# Mutating a minibinder against a Shewanella periplasmic protein

The target was a periplasmic protein from Shewanella.

Target sequence: MSFINIIRTLFAFSVLFCSAASAYENPIVVSYAVQPINKFNQQLGQAQQESLKWTQAPESISAHYSGDNFTLARIKNFEGKVVTYSVSQQNSKHPKMLLILSMEKQKGLWSVDAAKLTWQCKNGLHFGTDRC

Starting binder sequence: MSRKLREFLEENFELFEESGGERALRAVVEFFYRNYGISEEQVFEFLRSMSPAMIEFVIDIALASA

Folding the sequences together gives this model.
Amino acid sequence: MSFINIIRTLFAFSVLFCSAASAYENPIVVSYAVQPINKFNQQLGQAQQESLKWTQAPESISAHYSGDNFTLARIKNFEGKVVTYSVSQQNSKHPKMLLILSMEKQKGLWSVDAAKLTWQCKNGLHFGTDRC
Amino acid sequence: MSRKLREFLEENFELFEESGGERALRAVVEFFYRNYGISEEQVFEFLRSMSPAMIEFVIDIALASA
């Protein structure tokens, strides 16, 4: 294990420890799956040519990406980027999954530049990709 | 496989075909059973509320976890 990997592990552990006290504000994510974005961006681009309302804000693009069983939990604005955090509707019978969607606005039009999915095991405190 | 999931597969076959068709849907069902202990009916209810992009994402994670 390289020195860089040790540092990353210690940082993730610290974030996990801190977030246990404030899990509702800052989700702890230790790993995630990624998805190619080109197919969705083609659909988004076609909808933008038609000026469809769902394409006009990160919130609605995120909802369109995930469907009805995810609810937007958080939006973070960065320089030139917006990141949305959407959590699957949780109840005793549904898994808790977290969709993290990074979007960038260029020439007045939004596009997705990263799509990540991660999940929480039953009674777990963190989001990851490990088998439960 | 339940009738509702077979109908879902047929109605959405283009989402499953490249990943093995029925085999991909079975992988998704097994993923949710292993991780959450939920039934085929509960998986159907979850999937039918997802967008095509999300279904494809879930197929990919299920196959990677198989």

All structures and binding outcomes here were computed predictions, with no experiments behind them.

## Step 1: F to I at positions 46 and 57

For this variant, the predicted strength of binding shrank sharply against the starting design, the first reference. In the binder's third helix, F46 had rested against target N69, S88, P95 and M97. In its fourth, F57 had covered a patch including target A33, Y65 and L117. The variant could not be placed reliably, but isoleucine may have filled these surfaces less well than a flat ring.

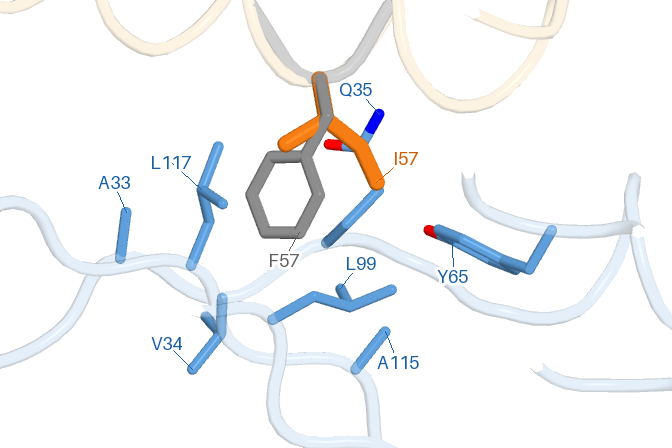
F to I at position 57, overlaid on the reference pose, with the old side chain gray, the new one orange and target residues including A33, Y65 and L117 blue. Only one of the repeated predictions is pictured each time, with dashes for its possible hydrogen bonds; the description keeps to bonds found in a majority of the models.

## Step 2: F to R at position 32, M to S at position 54

In terms of binding the target, these mutations presumably made the binder far inferior to the reference. Binder F32, in the second helix, had touched target P95 and M97, while binder M54, in the fourth, had nestled among target Y65, S66, F70, L99 and L117. No dependable complex emerged. Polar replacements probably suited these largely hydrophobic surfaces poorly.

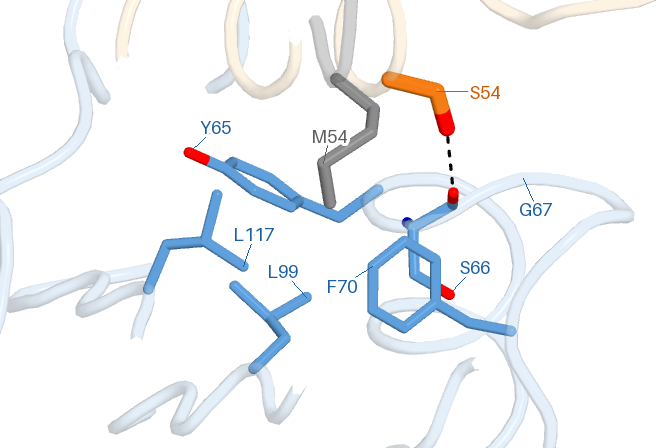
M to S at position 54, near target Y65, F70, L99 and L117.

## Step 3: Y to R at position 36, F to Y at position 46

This pair, compared with the reference, was predicted to reduce affinity greatly. In the binder's second helix, Y36 had leaned on target P95 and hydrogen-bonded to the backbone of target Q120. Arginine removed that ring, while tyrosine at 46 added a hydroxyl to an already packed one. The binding arrangement became uncertain, and neither mutation could be singled out.

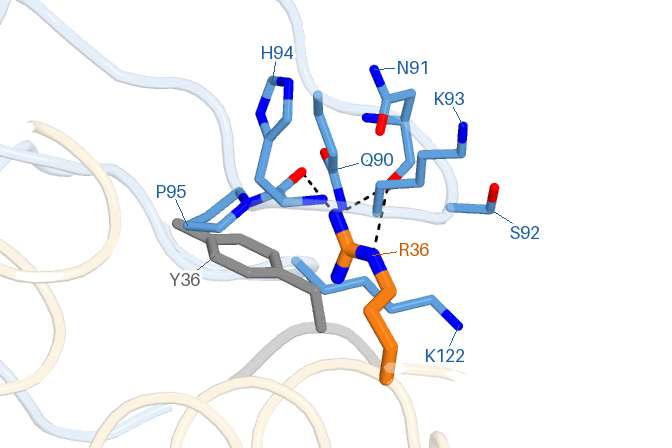
Y to R at position 36, near target K93, H94, P95 and K122.

## Step 4: Q to T at position 42, S to T at position 49

The binder bearing both threonines badly underperformed the reference in the predictions. In its third helix, Q42 had touched target K93, and S49 had met target N69 while sharing a backbone hydrogen bond with target D68. Threonine branches close to the backbone and may have strained the helix, though no trustworthy structure was available to support this.

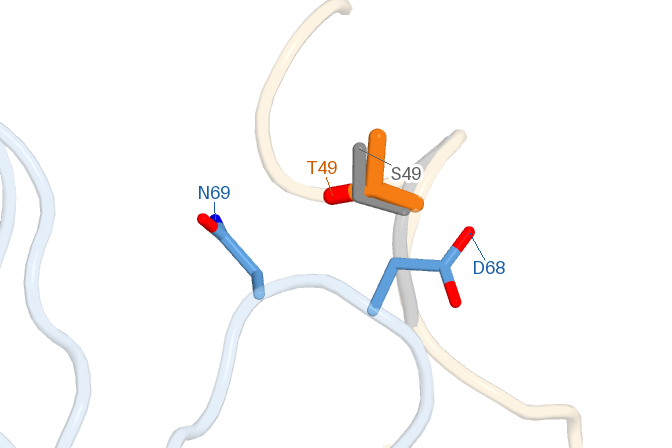
S to T at position 49, beside target D68 and N69.

## Step 5: I to M at position 38

For the variant with I to M at position 38, the predicted strength of binding grew, and it became the reference. This binder loop residue lay against target P95 before and after, while binder I61 gained contact with target L117. Flexible, unbranched methionine perhaps let the binder settle more comfortably.

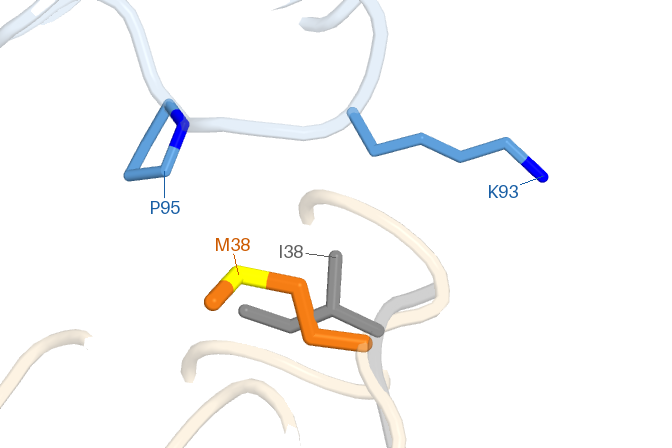
I to M at position 38, beside target K93 and P95.

## Step 6: Q to E at position 42

In predicted binding, Q to E at position 42 left the binder on par with the reference, which was retained. Both side chains only grazed target K93, so the new negative charge produced no salt bridge. Binder I61 lost its contact with target L117 at no evident cost.

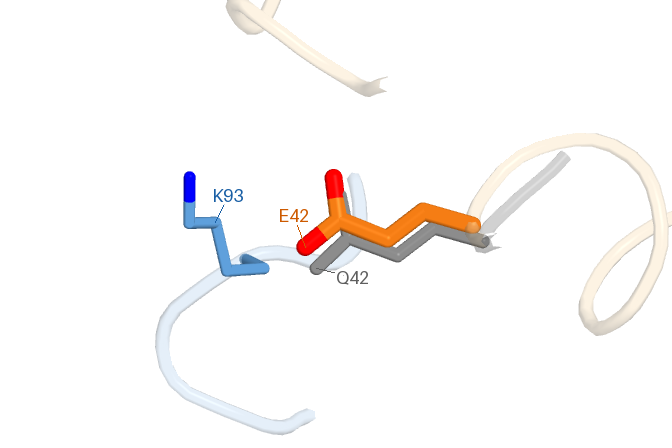
Q to E at position 42, near target K93.

## Step 7: F to L at position 31, F to D at position 57

These mutations were predicted to reduce affinity relative to the reference. In the binder's second helix, F31 had met target W119, whereas leucine found no lasting partner. Binder D57 touched target Q35 and hydrogen-bonded to target Y65, but gave up the ring's hydrophobic partners, including A33, L99 and L117. Binder D60 also lost its hydrogen bond to target Q35. The new polar contact apparently could not repay these losses.

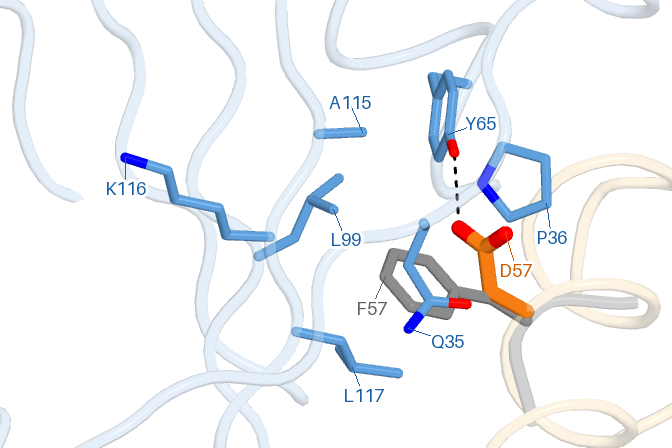
F to D at position 57, among target Q35, Y65, L99 and L117.

## Step 8: F to Y at position 46, E to W at position 56

The binder bearing this pair fell far short of the reference in modelled binding. In its fourth helix, E56 had formed a salt bridge with target K39, which neutral tryptophan could not supply. As in step 3, a variant with tyrosine at 46 found no convincing placement. That cast suspicion on the hydroxyl, although it was never tested alone.

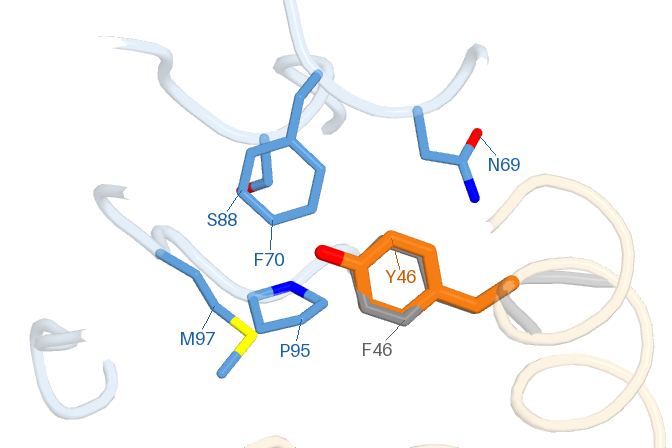
F to Y at position 46, overlaid on the reference pose near target N69, S88, P95 and M97.

## Step 9: S to G at position 51, I to V at position 61

For this variant, computed binding strength grew, and both mutations entered the reference. In a binder loop, G51 gave up serine's side-chain hydrogen bond to target Y65 but kept the backbone bond with target S66. In the fourth helix, V61 stayed against target W119 and released target L117.

Elsewhere, binder A53 reached target F40, binder M54 formed a backbone hydrogen bond with target Y65, and the backbone of binder S65 bonded to target R131. One or both smaller residues may have allowed a closer fit.

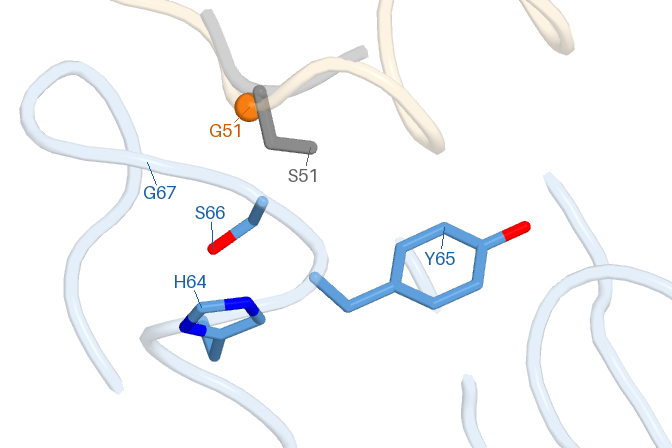
S to G at position 51, beside target H64, Y65, S66 and G67.

## Step 10: F to Y at position 32, A to I at position 53

As a binder, this variant was expected to be far inferior to the reference. Binder A53, in the fourth helix, had fitted against target F40 and Y65, and binder F32 against target P95 and M97. The new complex was too uncertain to interpret. Isoleucine might have crowded the first site, or the hydroxyl might have lacked a partner at the second.

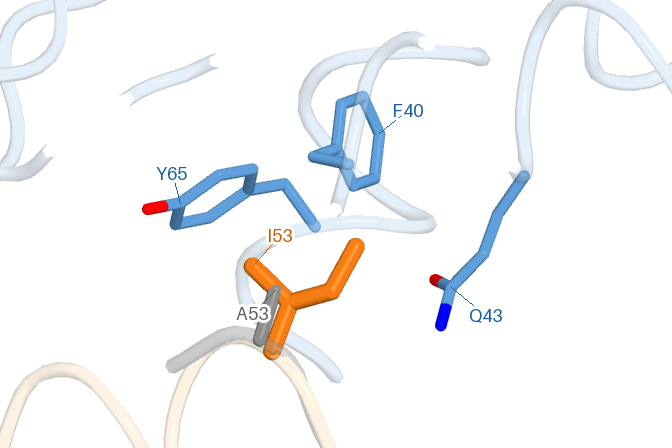
A to I at position 53, overlaid on the reference pose near target F40, Q43 and Y65.

## Step 11: M to Y at position 50, G to S at position 51

These loop mutations, compared with the reference, were predicted to reduce affinity severely. Binder M50 had only brushed target S66, G67 and F70, whereas tyrosine pressed against N69 and F70. Binder S51 recovered its bond to the backbone of target Y65. Despite further new contacts, binder F46 lost its backbone hydrogen bond to target N69 and its contact with target S88, suggesting that the bulkier loop disturbed its neighbor.

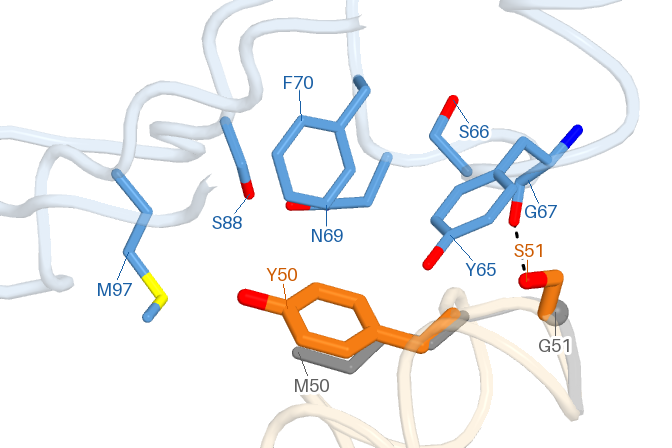
M to Y at position 50 and G to S at position 51, with the old binder overlaid on the new pose near target Y65, S66, N69 and F70.

## Step 12: F to A at position 13, D to N at position 60

The binder bearing these mutations outperformed the reference in the predictions and replaced it. Position 13, in its first helix, had no persistent target contact with either residue. Position 60, in its fourth, hydrogen-bonded to target Q35 both as charged aspartate and as neutral asparagine. The contacts did not explain the gain or show which mutation supplied it.

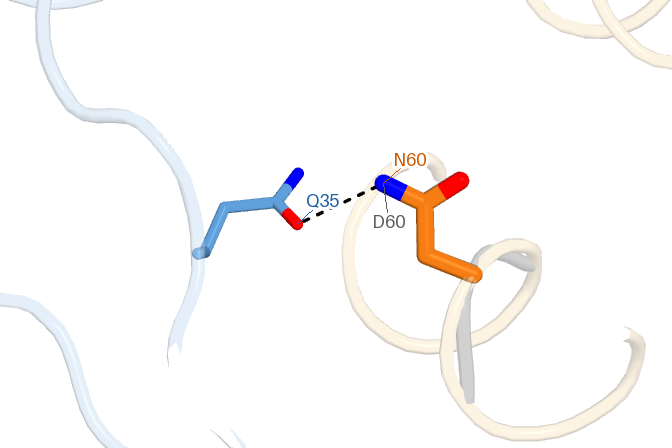
D to N at position 60, beside target Q35.

## Step 13: A to G at position 53

With A to G at position 53, the predicted strength of binding shrank against the reference. Removing the methyl group cost the packing against target F40 and Y65, and binder M54 also stopped packing against Y65. New contacts, including a backbone hydrogen bond to Y65 and a salt bridge from binder E18 to target K39, did not compensate. Glycine may also have loosened the helix.

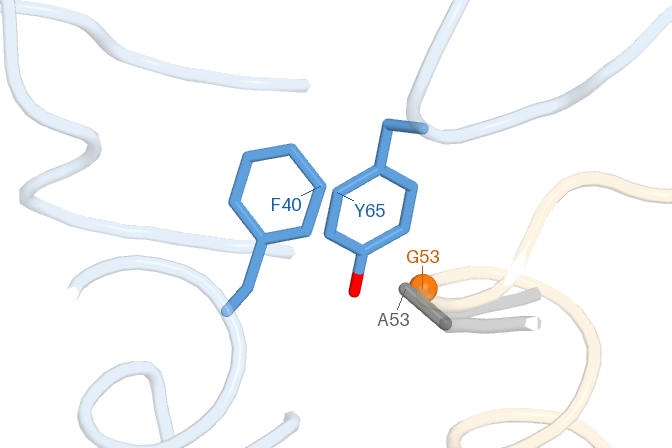
A to G at position 53, beside target F40 and Y65.

## Step 14: F to W at position 31, N to T at position 60

In terms of modelled binding, this pair put the binder level with the reference and was not kept. Binder W31 maintained contact with target W119 and extended to target M97, while binder T60 preserved the hydrogen bond to target Q35. Both sites seemed to tolerate a residue of similar chemistry.

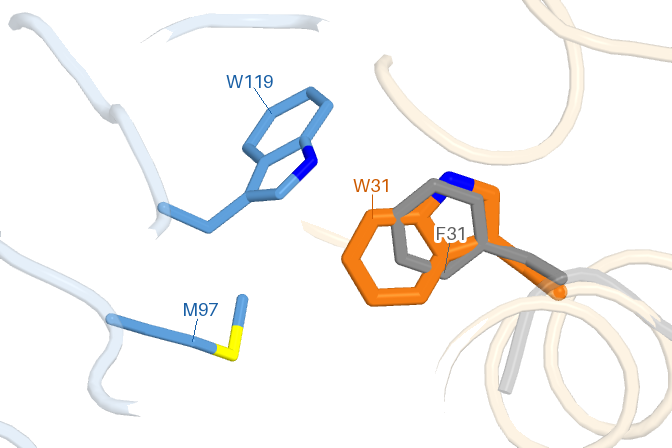
F to W at position 31, beside target M97 and W119.

## Step 15: V to M at position 61

V to M at position 61, compared with the reference, was predicted to reduce affinity. Methionine reached beyond target W119 to M97 and L117, but binder Y36 lost its packing against target Q120, and binder M38 left target P95. The longer side chain may have pushed another part of the interface apart.

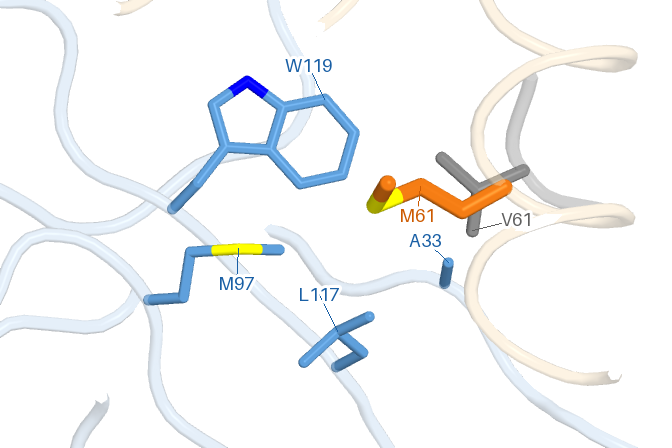
V to M at position 61, among target A33, M97, L117 and W119.

## Step 16: N to E at position 60

The binder bearing N to E at position 60 underperformed the reference in computed binding. Glutamate lost the hydrogen bond to target Q35 and only skimmed that residue and its neighbors V34 and P36. Because aspartate had made the bond with the same charge, extra length was the likelier problem.

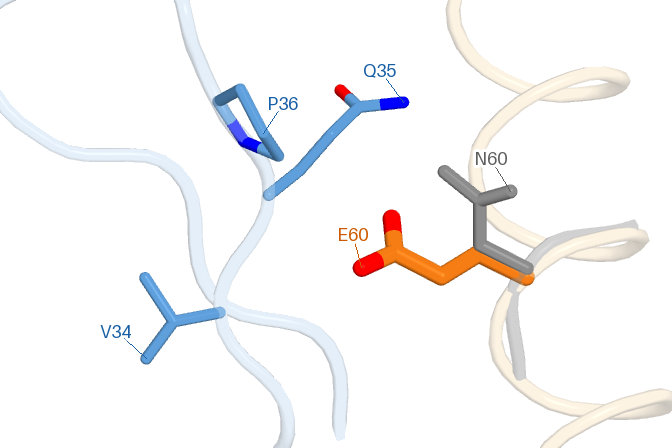
N to E at position 60, near target V34, Q35 and P36.

## Step 17: S to R at position 49, F to S at position 57

For this variant, the predicted strength of binding persisted, and the reference stayed unchanged. Binder S57 surrendered most of the ring's packing but hydrogen-bonded to target Q35 and Y65. Binder R49 kept its backbone bond with target D68 and added a salt bridge to it, while binder V61 reached target L117. These gains plausibly offset the missing ring, though neither mutation was tested alone.

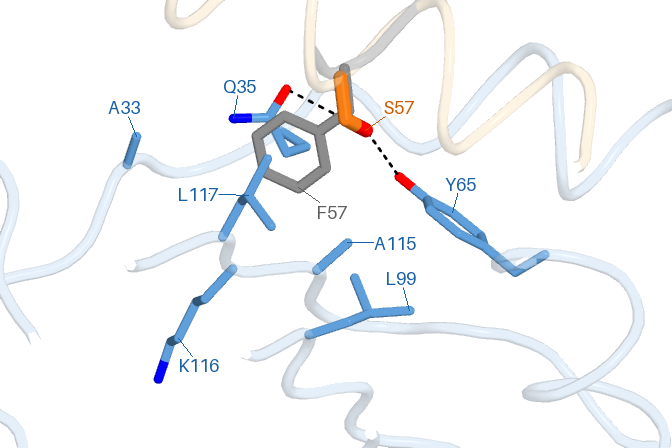
F to S at position 57, among target Q35, Y65, L99 and L117.

## Step 18: F to A at position 57, V to L at position 61

In predicted binding, these mutations made the binder far inferior to the reference. Binder A57 touched only target Q35, offering neither phenylalanine's broad surface nor serine's hydroxyl. Binder L61 met target L117 as well as W119, but probably could not replace the lost packing, and its added bulk may itself have hurt.

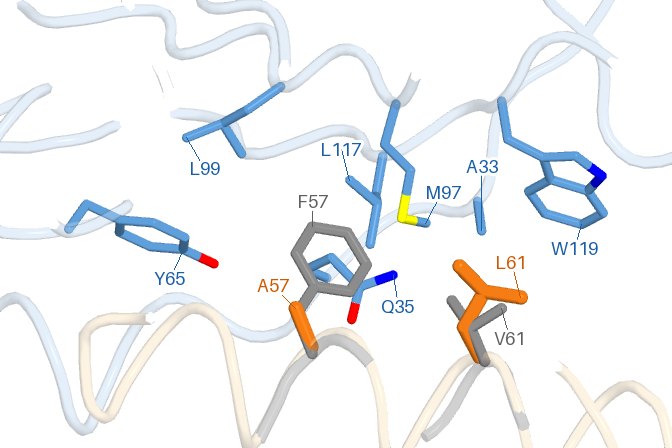
F to A at position 57 and V to L at position 61, near target Q35, Y65, L117 and W119.

## The resulting design

The best design came from step 12 and was predicted to bind far better than the start. It carried I to M at position 38, S to G at position 51, I to V at position 61, F to A at position 13 and D to N at position 60.

Final binder sequence: MSRKLREFLEENAELFEESGGERALRAVVEFFYRNYGMSEEQVFEFLRSMGPAMIEFVINVALASA

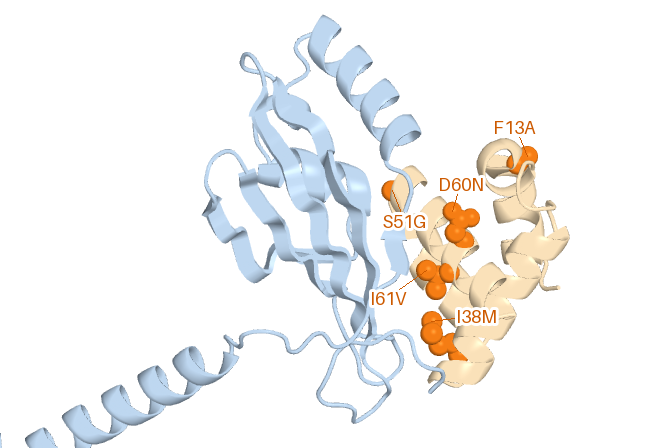
The whole final complex, with the target pale blue, the binder pale orange and side chains that differ from the start as orange spheres.

## What the predictions favored

The predictions favored a hydrophobic interface, with binder F32, Y36, M38 and F46 around target P95, binder M54 and F57 over target Y65, L99 and L117, and an aromatic ring at binder position 31 against target W119. Small binder residues accompanied these: glycine at 51, alanine at 53 and valine at 61. Polar support came from binder E56 pairing with target K39, and from a short hydrogen-bonding side chain at 60 facing target Q35.

Single mutations argued against glycine at 53, glutamate at 60 and methionine at 61. Paired mutations warned, less specifically, against replacing binder F32, Y36, F46, M54 or E56, adding bulk at 50 or 53, or placing threonines at 42 and 49. Removing the ring at 57 was tolerated only with serine there and arginine at 49. Above all, the predictions discouraged gaining local contacts at the expense of established ones.